Side-chain changes in a minibinder against an SRPBCC domain-containing protein

The surface that the binder covered on this target, an SRPBCC domain-containing protein, was made of two helical stretches along with nearby strands and loops. It offered aromatic rings, methionines and prolines, interspersed with charged and polar side chains. The binder was a 64-residue, three-helix minibinder. All structures and binding outcomes here came from computational prediction, and none was measured.

Target sequence: MTANATKRITFERTYTAPLEDVWELWTTKDGIESWWGPEGFSVTVHELDLRAGGLMRYAMTATAPDQVAGMKQAGLPLTSEARLTYSEVTPQRRLGYTTVVDFIQGVAPYDVSTLVELHPNGQAVRMVVTSDAMHSEEWTKRASQGLESQLGKLSKRFQR

Starting binder: SFFFTAMKLLKFFYRQVGDKELYDDLYKELNKEFSKAKNEKEARKALLKFLKYAKKKIEERKAQ

Folding the sequences together gives this model.
């Protein structure tokens, strides 16, 4: 059973950048660590098995002082681990991966799949990112906001 | 996203403490704060407000 995919999340961005550079931001330790995660957190990639069925395992650590203070005061850890499993790796063209949404009380765990497509066109690369809807429209909207912001961090890598 | 980060933190807390009433209270507050956020800048503020609330409620439970 898949997540309810009545309406998927899709974003499209075009970069004037070498295709390889865009691909490496998604598929290398240094690349991923340079943009992955919300503002005020750093990301460390611990495992990166770039193949169908392979695991990417990483940690997110709070670094912004106000977030660090807030988490400590609430008795929460500063570092948490996350993982995804690659479903498709076609070099410089397609990258698919699946995460498990298992952190919602009262909702059975389910998969959310994301597909990244890179479409070179001259000196530009059109990147299309498509992700499954979550279990409700409200959660899908929040996921869409998060993905949009995350892709904005990636886009900043090419603004110069 | 900040919302998913907050949800993962809350789940971690629940697994450590097992206090369903506290979890439900914190979950309700998290949804309230994040429902107001229209972008990630506002979501970051929602996270900080949620953390303040969480600290307060956790301290209240320890004092009973």
């Amino acid at each position: 059973m898949t997540a309810n995919a009545t309406k998927r999340i899709t974003f499209e961005r075009t970069y004037t950048a070498p295709l390889e550079d865009v691909w490496e931001l998604w598929t290398t330790k240094d690349g991923i660590e340079s943009w992955w995660g919300p503002e005020g957190f750093s990301v460390t990639v611990h495992e990166l098995d770039l193949r169908a069925g392979g695991l990417m395992r990483y940690a997110m650590t709070a670094t912004a002082p106000d977030q660090v203070a807030g988490m400590k005061q609430a008795g929460l850890p500063l570092t948490s681990e996350a993982r995804l499993t690659y479903s498709e790796v076609t070099p410089q063209r397609r990258l698919g991966y699946t995460t498990v949404v298992d952190f919602i009380q009262g909702v059975a765990p389910y998969d959310v799949s994301t597909l990244v497509e890179l479409h070179p066109n001259g000196q530009a690369v059109r990147m299309v990112v498509t992700s499954d809807a979550m279990h409700s429209e409200e959660w899908t909207k929040r996921a869409s906001q998060g993905l949009e912001s995350q892709l904005g961090k990636l886009s900043k890598r090419f603004q110069r | 996203s900040f919302f998913f980060t907050a949800m993962k933190l809350l789940k971690f807390f629940y697994r450590q403490v097992g206090d369903k009433e506290l979890y439900d209270d914190l979950y309700k507050e998290l949804n309230k704060e994040f429902s107001k956020a229209k972008n990630e800048k506002e979501a970051r503020k929602a996270l900080l407000k949620f953390l303040k609330y969480a600290k307060k409620k956790i301290e209240e439970r320890k004092a009973q």

Each mutant was made from the working design, meaning the best one up to that point, and compared with it. Changes were carried forward only where stated. Target residues are labelled as such, and all others belong to the binder.

1. F3N+E40R. F3, in the first helix, lay against target W139 and R142, while E40, in the third, touched target G146 and S149. The mutant was predicted to bind more weakly. N3 only grazed the target, R40 formed a salt bridge with target E39, and the binder shifted, taking F4 off target F103 and M134. The new charge pair probably could not make up for the lost hydrophobic packing.

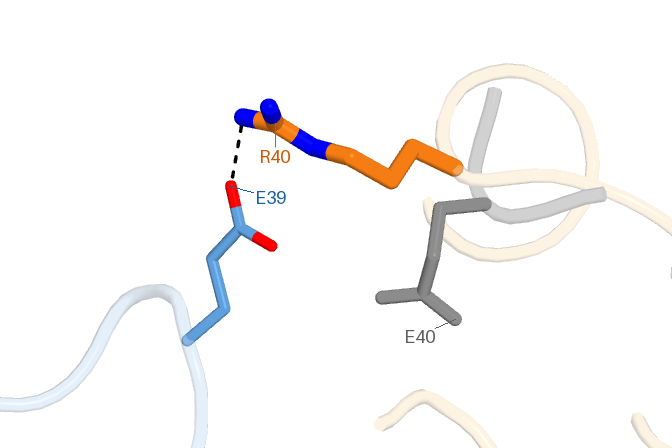
E40R beside target E39, with the old binder laid onto the new pose, the old side chain in gray, the new one in orange and the target in blue. Each close-up shows one of several predicted models, with close polar atoms joined by dashes; the text follows the consensus of the predictions, so the two can differ.

2. K38H+E40I. Loop residue K38 just reached target Q145, and E40 rested on target G146 and S149. This pair was computed to be unfavorable. H38 stayed marginal, while I40 met target E39 instead. A hydrophobic side chain may have been a poor neighbor for that carboxylate, although the two changes were not separated.

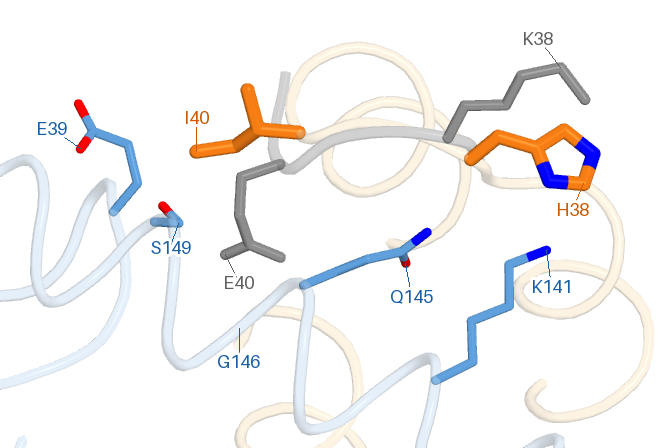
E40I and K38H with target E39, Q145, G146 and S149.

3. N31D+L47F. N31, in the second helix, hydrogen-bonded to target R142, and L47, in the third, had no consistent target contact. The result was expected to be a much stronger binder and became the working design. D31 kept a backbone hydrogen bond to target R142 and made a salt bridge with it, while F47 reached target F41 and M71. Either the complementary charge or the larger ring bridging to a hydrophobic patch could have supplied the gain, and both may have contributed.

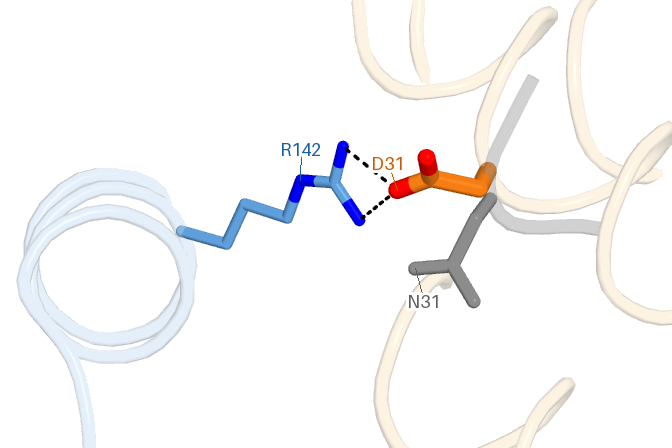
N31D next to target R142.

4. S1N+F2Y. At the N-terminus, S1 brushed target P38 and G146, and F2 sat against target P38, E39 and F41. Predicted binding was weaker. N1 touched target G146 and hydrogen-bonded to the backbone of target R142. Y2 stayed on target P38 and F41 and bonded to the backbone of target E39. Polar groups must shed water to form such bonds, which may be why adding them did not pay.

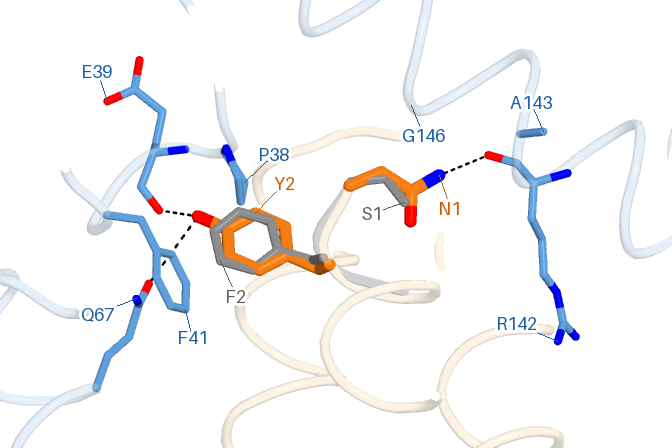
S1N and F2Y among target P38, E39, F41, R142 and G146.

5. L51V+K55R. Both positions were in the third helix, where L51 covered target G70 and M71 and K55 leaned on target Q73. The changes were computed to be strongly unfavorable. V51 and R55 kept those partners and added target L76 and A74, respectively, but L9 lost target M71 and L76, and L48 lost target D66. Valine is shorter than leucine and branches at its beta carbon, so it may have altered how the helix sat on the target.

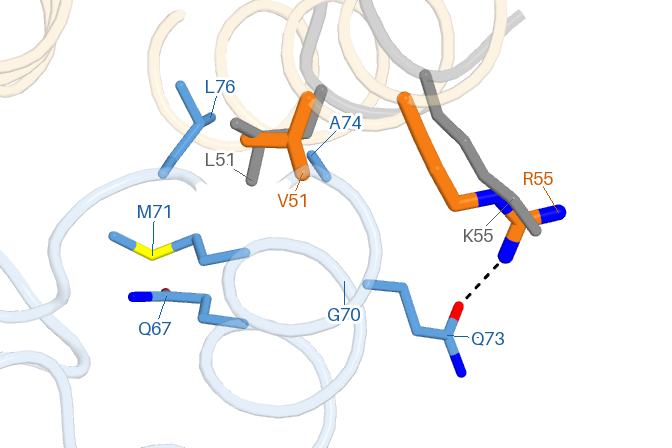
L51V and K55R with target G70, M71, Q73, A74 and L76.

6. E40Y+I58V. E40 touched target S149, and I58, late in the third helix, skimmed target A74. This mutant was expected to be a weaker binder. Y40 kept target S149 and also lay against target E39, hydrogen-bonding to its backbone, while V58 made no lasting contact. These contacts did not readily explain the decline.

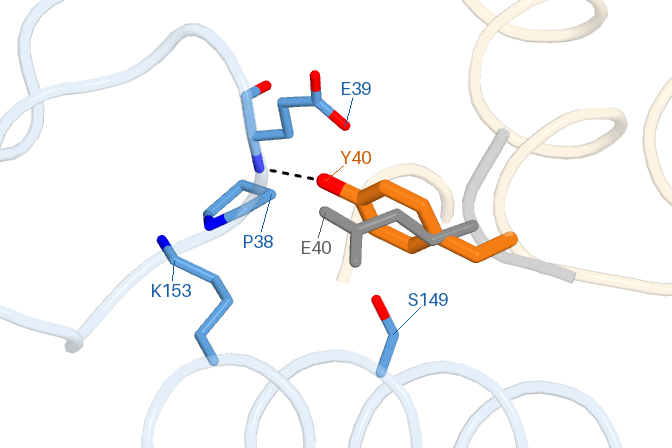
E40Y with target P38, E39, S149 and K153.

7. Y23F+L51I. Y23, in the second helix, rested on target Q105, and L51 on target G70 and M71. The mutant was predicted to bind far more weakly. F23 still met target Q105, but I51 held only target G70. Isoleucine is the same size as leucine but branches like valine, suggesting that shape mattered at position 51. A cost from removing the tyrosine hydroxyl could not be excluded.

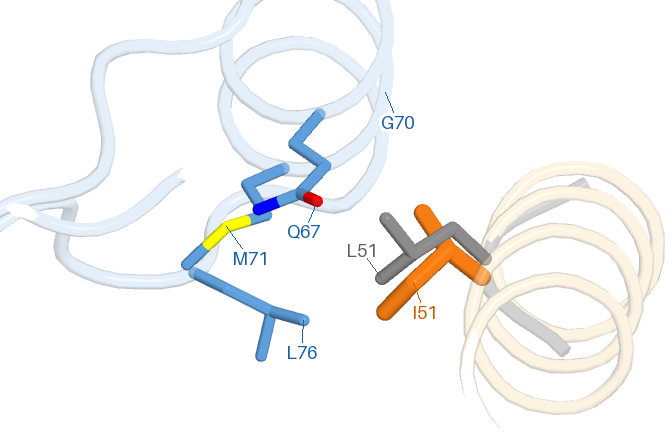
L51I facing target Q67, G70, M71 and L76.

8. F12L. F12, in the first helix, lay on target P77. This single change was computed to be highly favorable and was carried forward. L12 kept the proline contact, while L9, one helical turn away, moved from target M71 and L76 to target F41, T79 and S80. F2 also came off target E39. The smaller side chain probably let the helix settle differently against the target, so the benefit may have come through its neighbors.

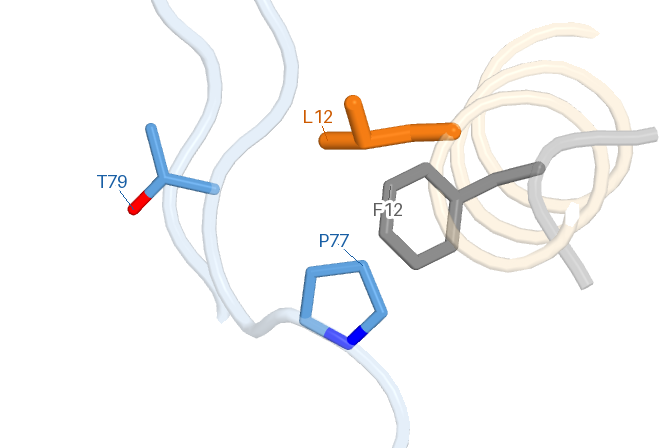
F12L beside target P77 and T79.

9. A37I+L51V. Loop residue A37 hardly reached target Q145, whereas L51 now touched target G70, M71 and L76. A weaker binder was expected from this pair. I37 found no stable partner, V51 lost target L76, and both the contact of M7 with target W139 and the backbone hydrogen bond between D31 and target R142 disappeared. A second decline with valine, alongside a different companion change, strengthened the case for leucine at position 51.

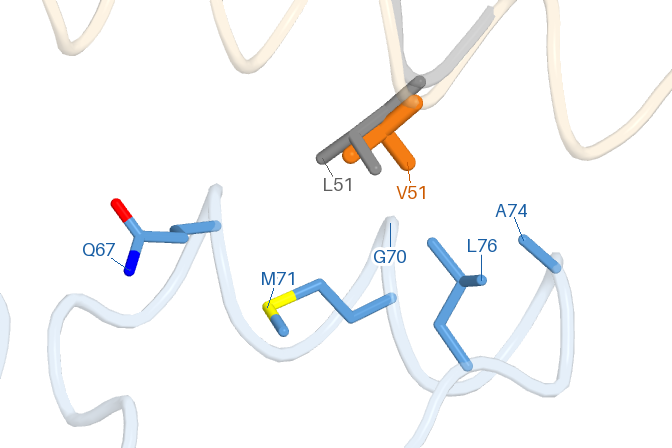
L51V with target G70, M71, A74 and L76.

10. T5V. T5, in the first helix, nestled among target P38, F41 and M60. Predicted binding was essentially unchanged, so T5 stayed. V5 touched the same three residues. Threonine and valine have nearly the same shape, which suggested that filling this space mattered more than having a hydroxyl.

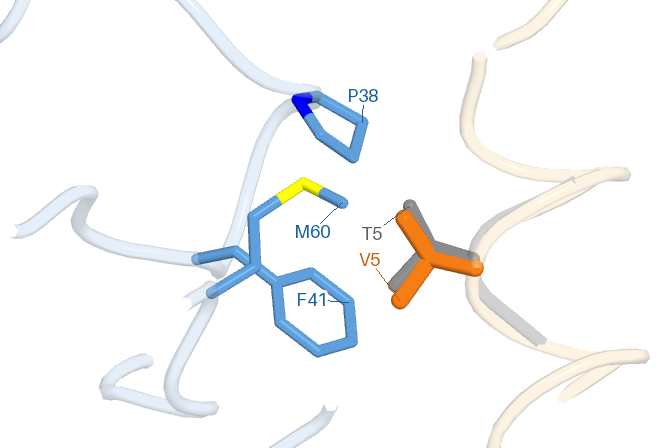
T5V among target P38, F41 and M60.

11. F13L+D31L. F13, in the first helix, covered target L76 and P77, and D31 held its salt bridge and backbone hydrogen bond with target R142. Together the changes were computed to be unfavorable. L13 kept only target L76, and L31 traded both arginine interactions for contact with target W139. L9 also slid from target T79 and S80 back to target M71. Losing the charge pair was a likely cost, possibly compounded by the smaller side chain at position 13.

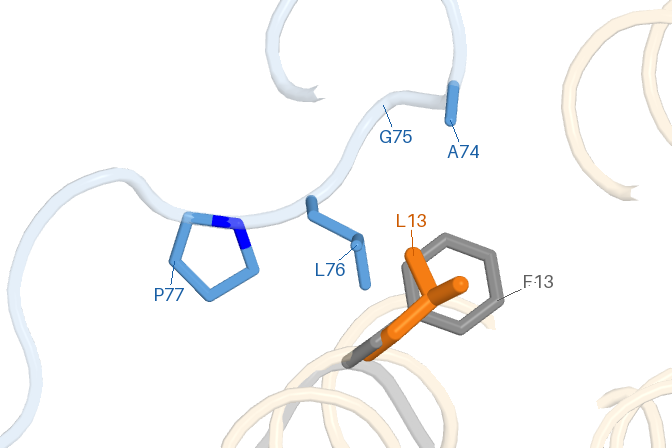
F13L with target A74, G75, L76 and P77.

12. D31Y. Here the aspartate paired with target R142 was replaced on its own. The mutant was predicted to bind more weakly. Y31 hydrogen-bonded to target E138 and lay against target W139, but no longer engaged the arginine. With no second change involved, this was the clearest sign that a small acidic residue suited the position better than a bulky neutral one.

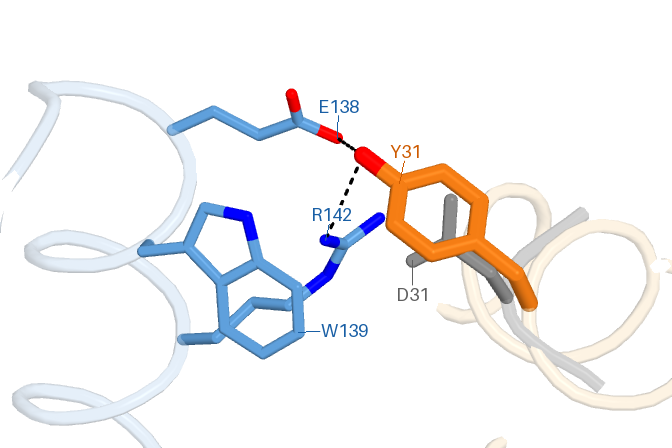
D31Y near target E138, W139 and R142.

13. F3I+I58V. F3 contacted target W139, R142 and Q145, while I58 lay at the fringe near target A74. This combination was predicted to bind more tightly, and both changes entered the working design. I3 kept target W139 and R142, and V58 remained peripheral. Elsewhere, S1 gained target G146 and F47 gained target L76, while K55 left target A74. A more compact hydrophobic residue at position 3 may have improved the seating, though neither change was tested alone.

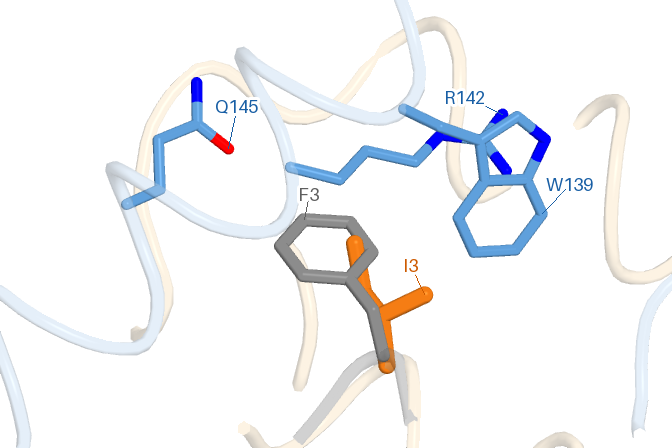
F3I against target W139, R142 and Q145.

14. L9N. L9, in the first helix, touched target F41, P77, T79 and S80. The change was computed to be about neutral and was not kept. N9 retained only target P77 but hydrogen-bonded to its backbone, while L12 picked up target S80 and Q16 reached target P77. These additions plausibly offset the lost leucine packing.

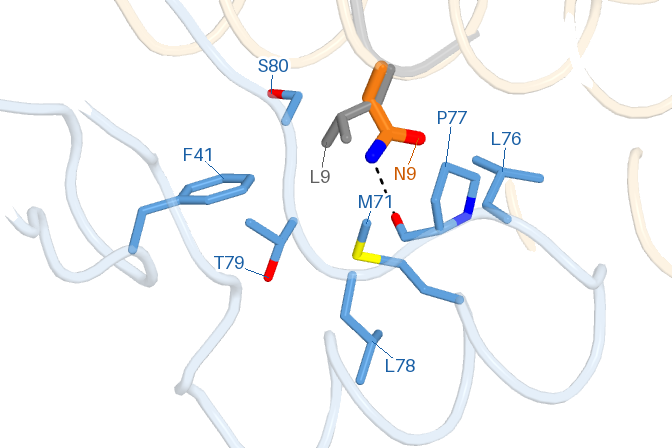
L9N with target F41, P77, T79 and S80.

15. K8E+L9S. K8 lay along target F103, and L9 again sat among target F41, P77, T79 and S80. The mutant was expected to bind about as well as the working design, which stayed in place. E8 still touched target F103, S9 bonded to the backbone of target P77, and K11 gained a salt bridge with target D102. Position 9 again seemed able to exchange packing for a hydrogen bond, and position 8 did not appear to need a positive charge.

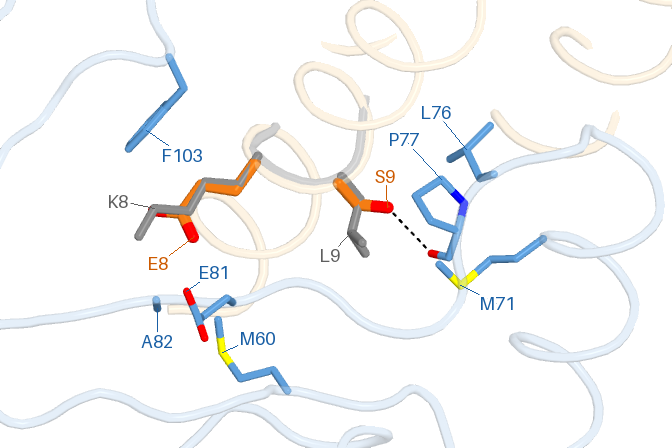
K8E and L9S with target M60, M71, P77 and F103.

16. F34L+L51R. F34, in the second helix, made only glancing contact with target R142, and L51 sat on target G70 and M71. The prediction was for weaker binding. L34 remained marginal, while R51 kept the leucine's partners and hydrogen-bonded to the backbone of target Q67. However, L48 lost target D66 and Q67, and F47 lost target L76. The long, charged arginine may have displaced its neighbors from the target.

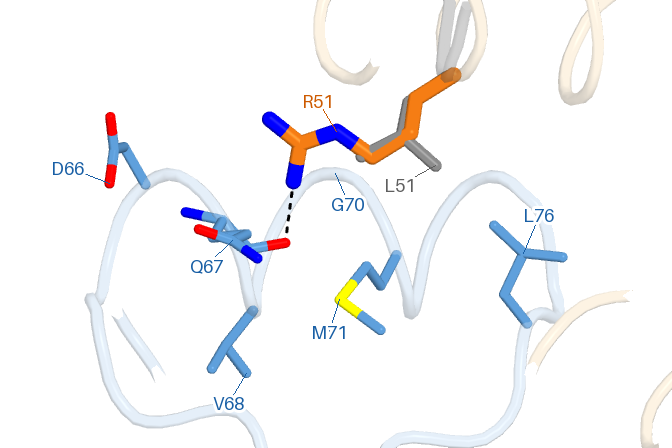
L51R with target D66, Q67, G70, M71 and L76.

17. T5V+M7F. T5 touched target P38, F41 and M60, and M7, on the same helix, touched target F103 and W139. Computed binding hardly moved, and neither change was adopted. Both new side chains kept the old partners, although S1 and F47 each lost a contact. The target's two aromatic residues apparently accepted a ring about as readily as a flexible methionine.

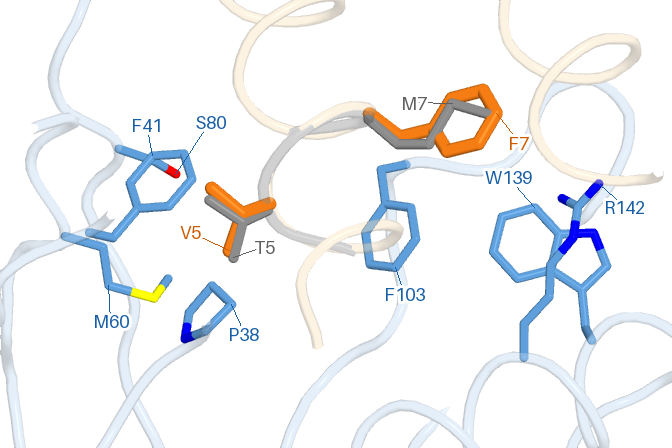
T5V and M7F with target P38, F41, M60, F103 and W139.

18. K8V+F47L. K8 rested on target F103, and F47 spanned target Q67, M71 and L76. This mutant was expected to be a weaker binder. V8 kept target F103, but L47 reached only target Q67, and F2, T5 and E40 each lost a contact, though F2 gained target E39. Since position 8 had tolerated glutamate, the missing ring seemed the likelier cause, but valine's poor fit to a helix could also have contributed.

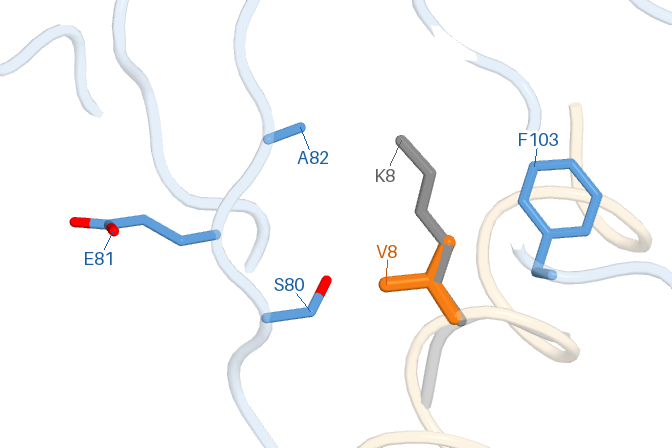
K8V with target S80, E81, A82 and F103.

The best design overall was mutant 13, which carried F3I+F12L+N31D+L47F+I58V relative to the start. It was predicted to bind far more tightly than the starting binder, and its interface was modelled with confidence.

Final binder: SFIFTAMKLLKLFYRQVGDKELYDDLYKELDKEFSKAKNEKEARKAFLKFLKYAKKKVEERKAQ

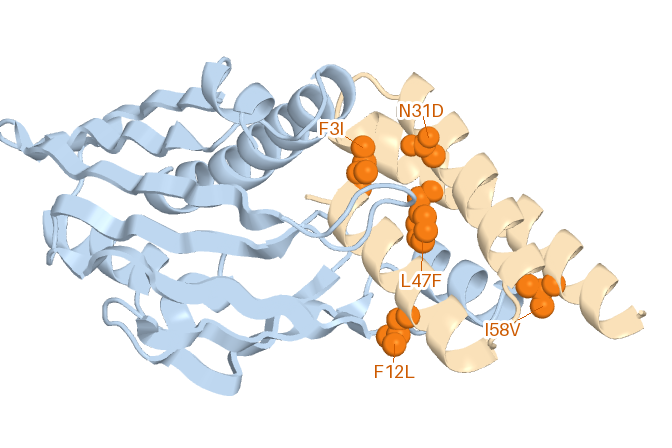
The whole final complex, with the target in pale blue, the binder in pale orange and the side chains that differ from the start as orange spheres.

The predictions favored a largely hydrophobic face on the first helix. F2 and T5 covered target P38 and F41, while I3, F4 and M7 gathered around target W139, the latter two also reaching target F103. L9, L12 and F13 surrounded target P77, and leucine in place of phenylalanine at position 12 was the one gain traced to a single change. There was latitude for valine at position 5, phenylalanine at 7, glutamate at 8 and a small hydrogen-bonding residue at 9.

On the second helix, the predictions favored aspartate at position 31 opposite target R142, with Y23, D24 and Y27 meeting target Q105. On the third, they favored an aromatic ring at 47 and leucine at 51 over target M71, with R44 paired to target D66 and glutamate retained at 40.

The changes to avoid were beta-branched residues or arginine at position 51, bulky neutral residues at 31, arginine, isoleucine or tyrosine at 40, and added polarity at the first three positions. Most of these were seen only in pairs, so their individual costs remained inferences. Extra hydrogen bonds were a poor guide to predicted affinity, especially when they came at the expense of nearby hydrophobic packing.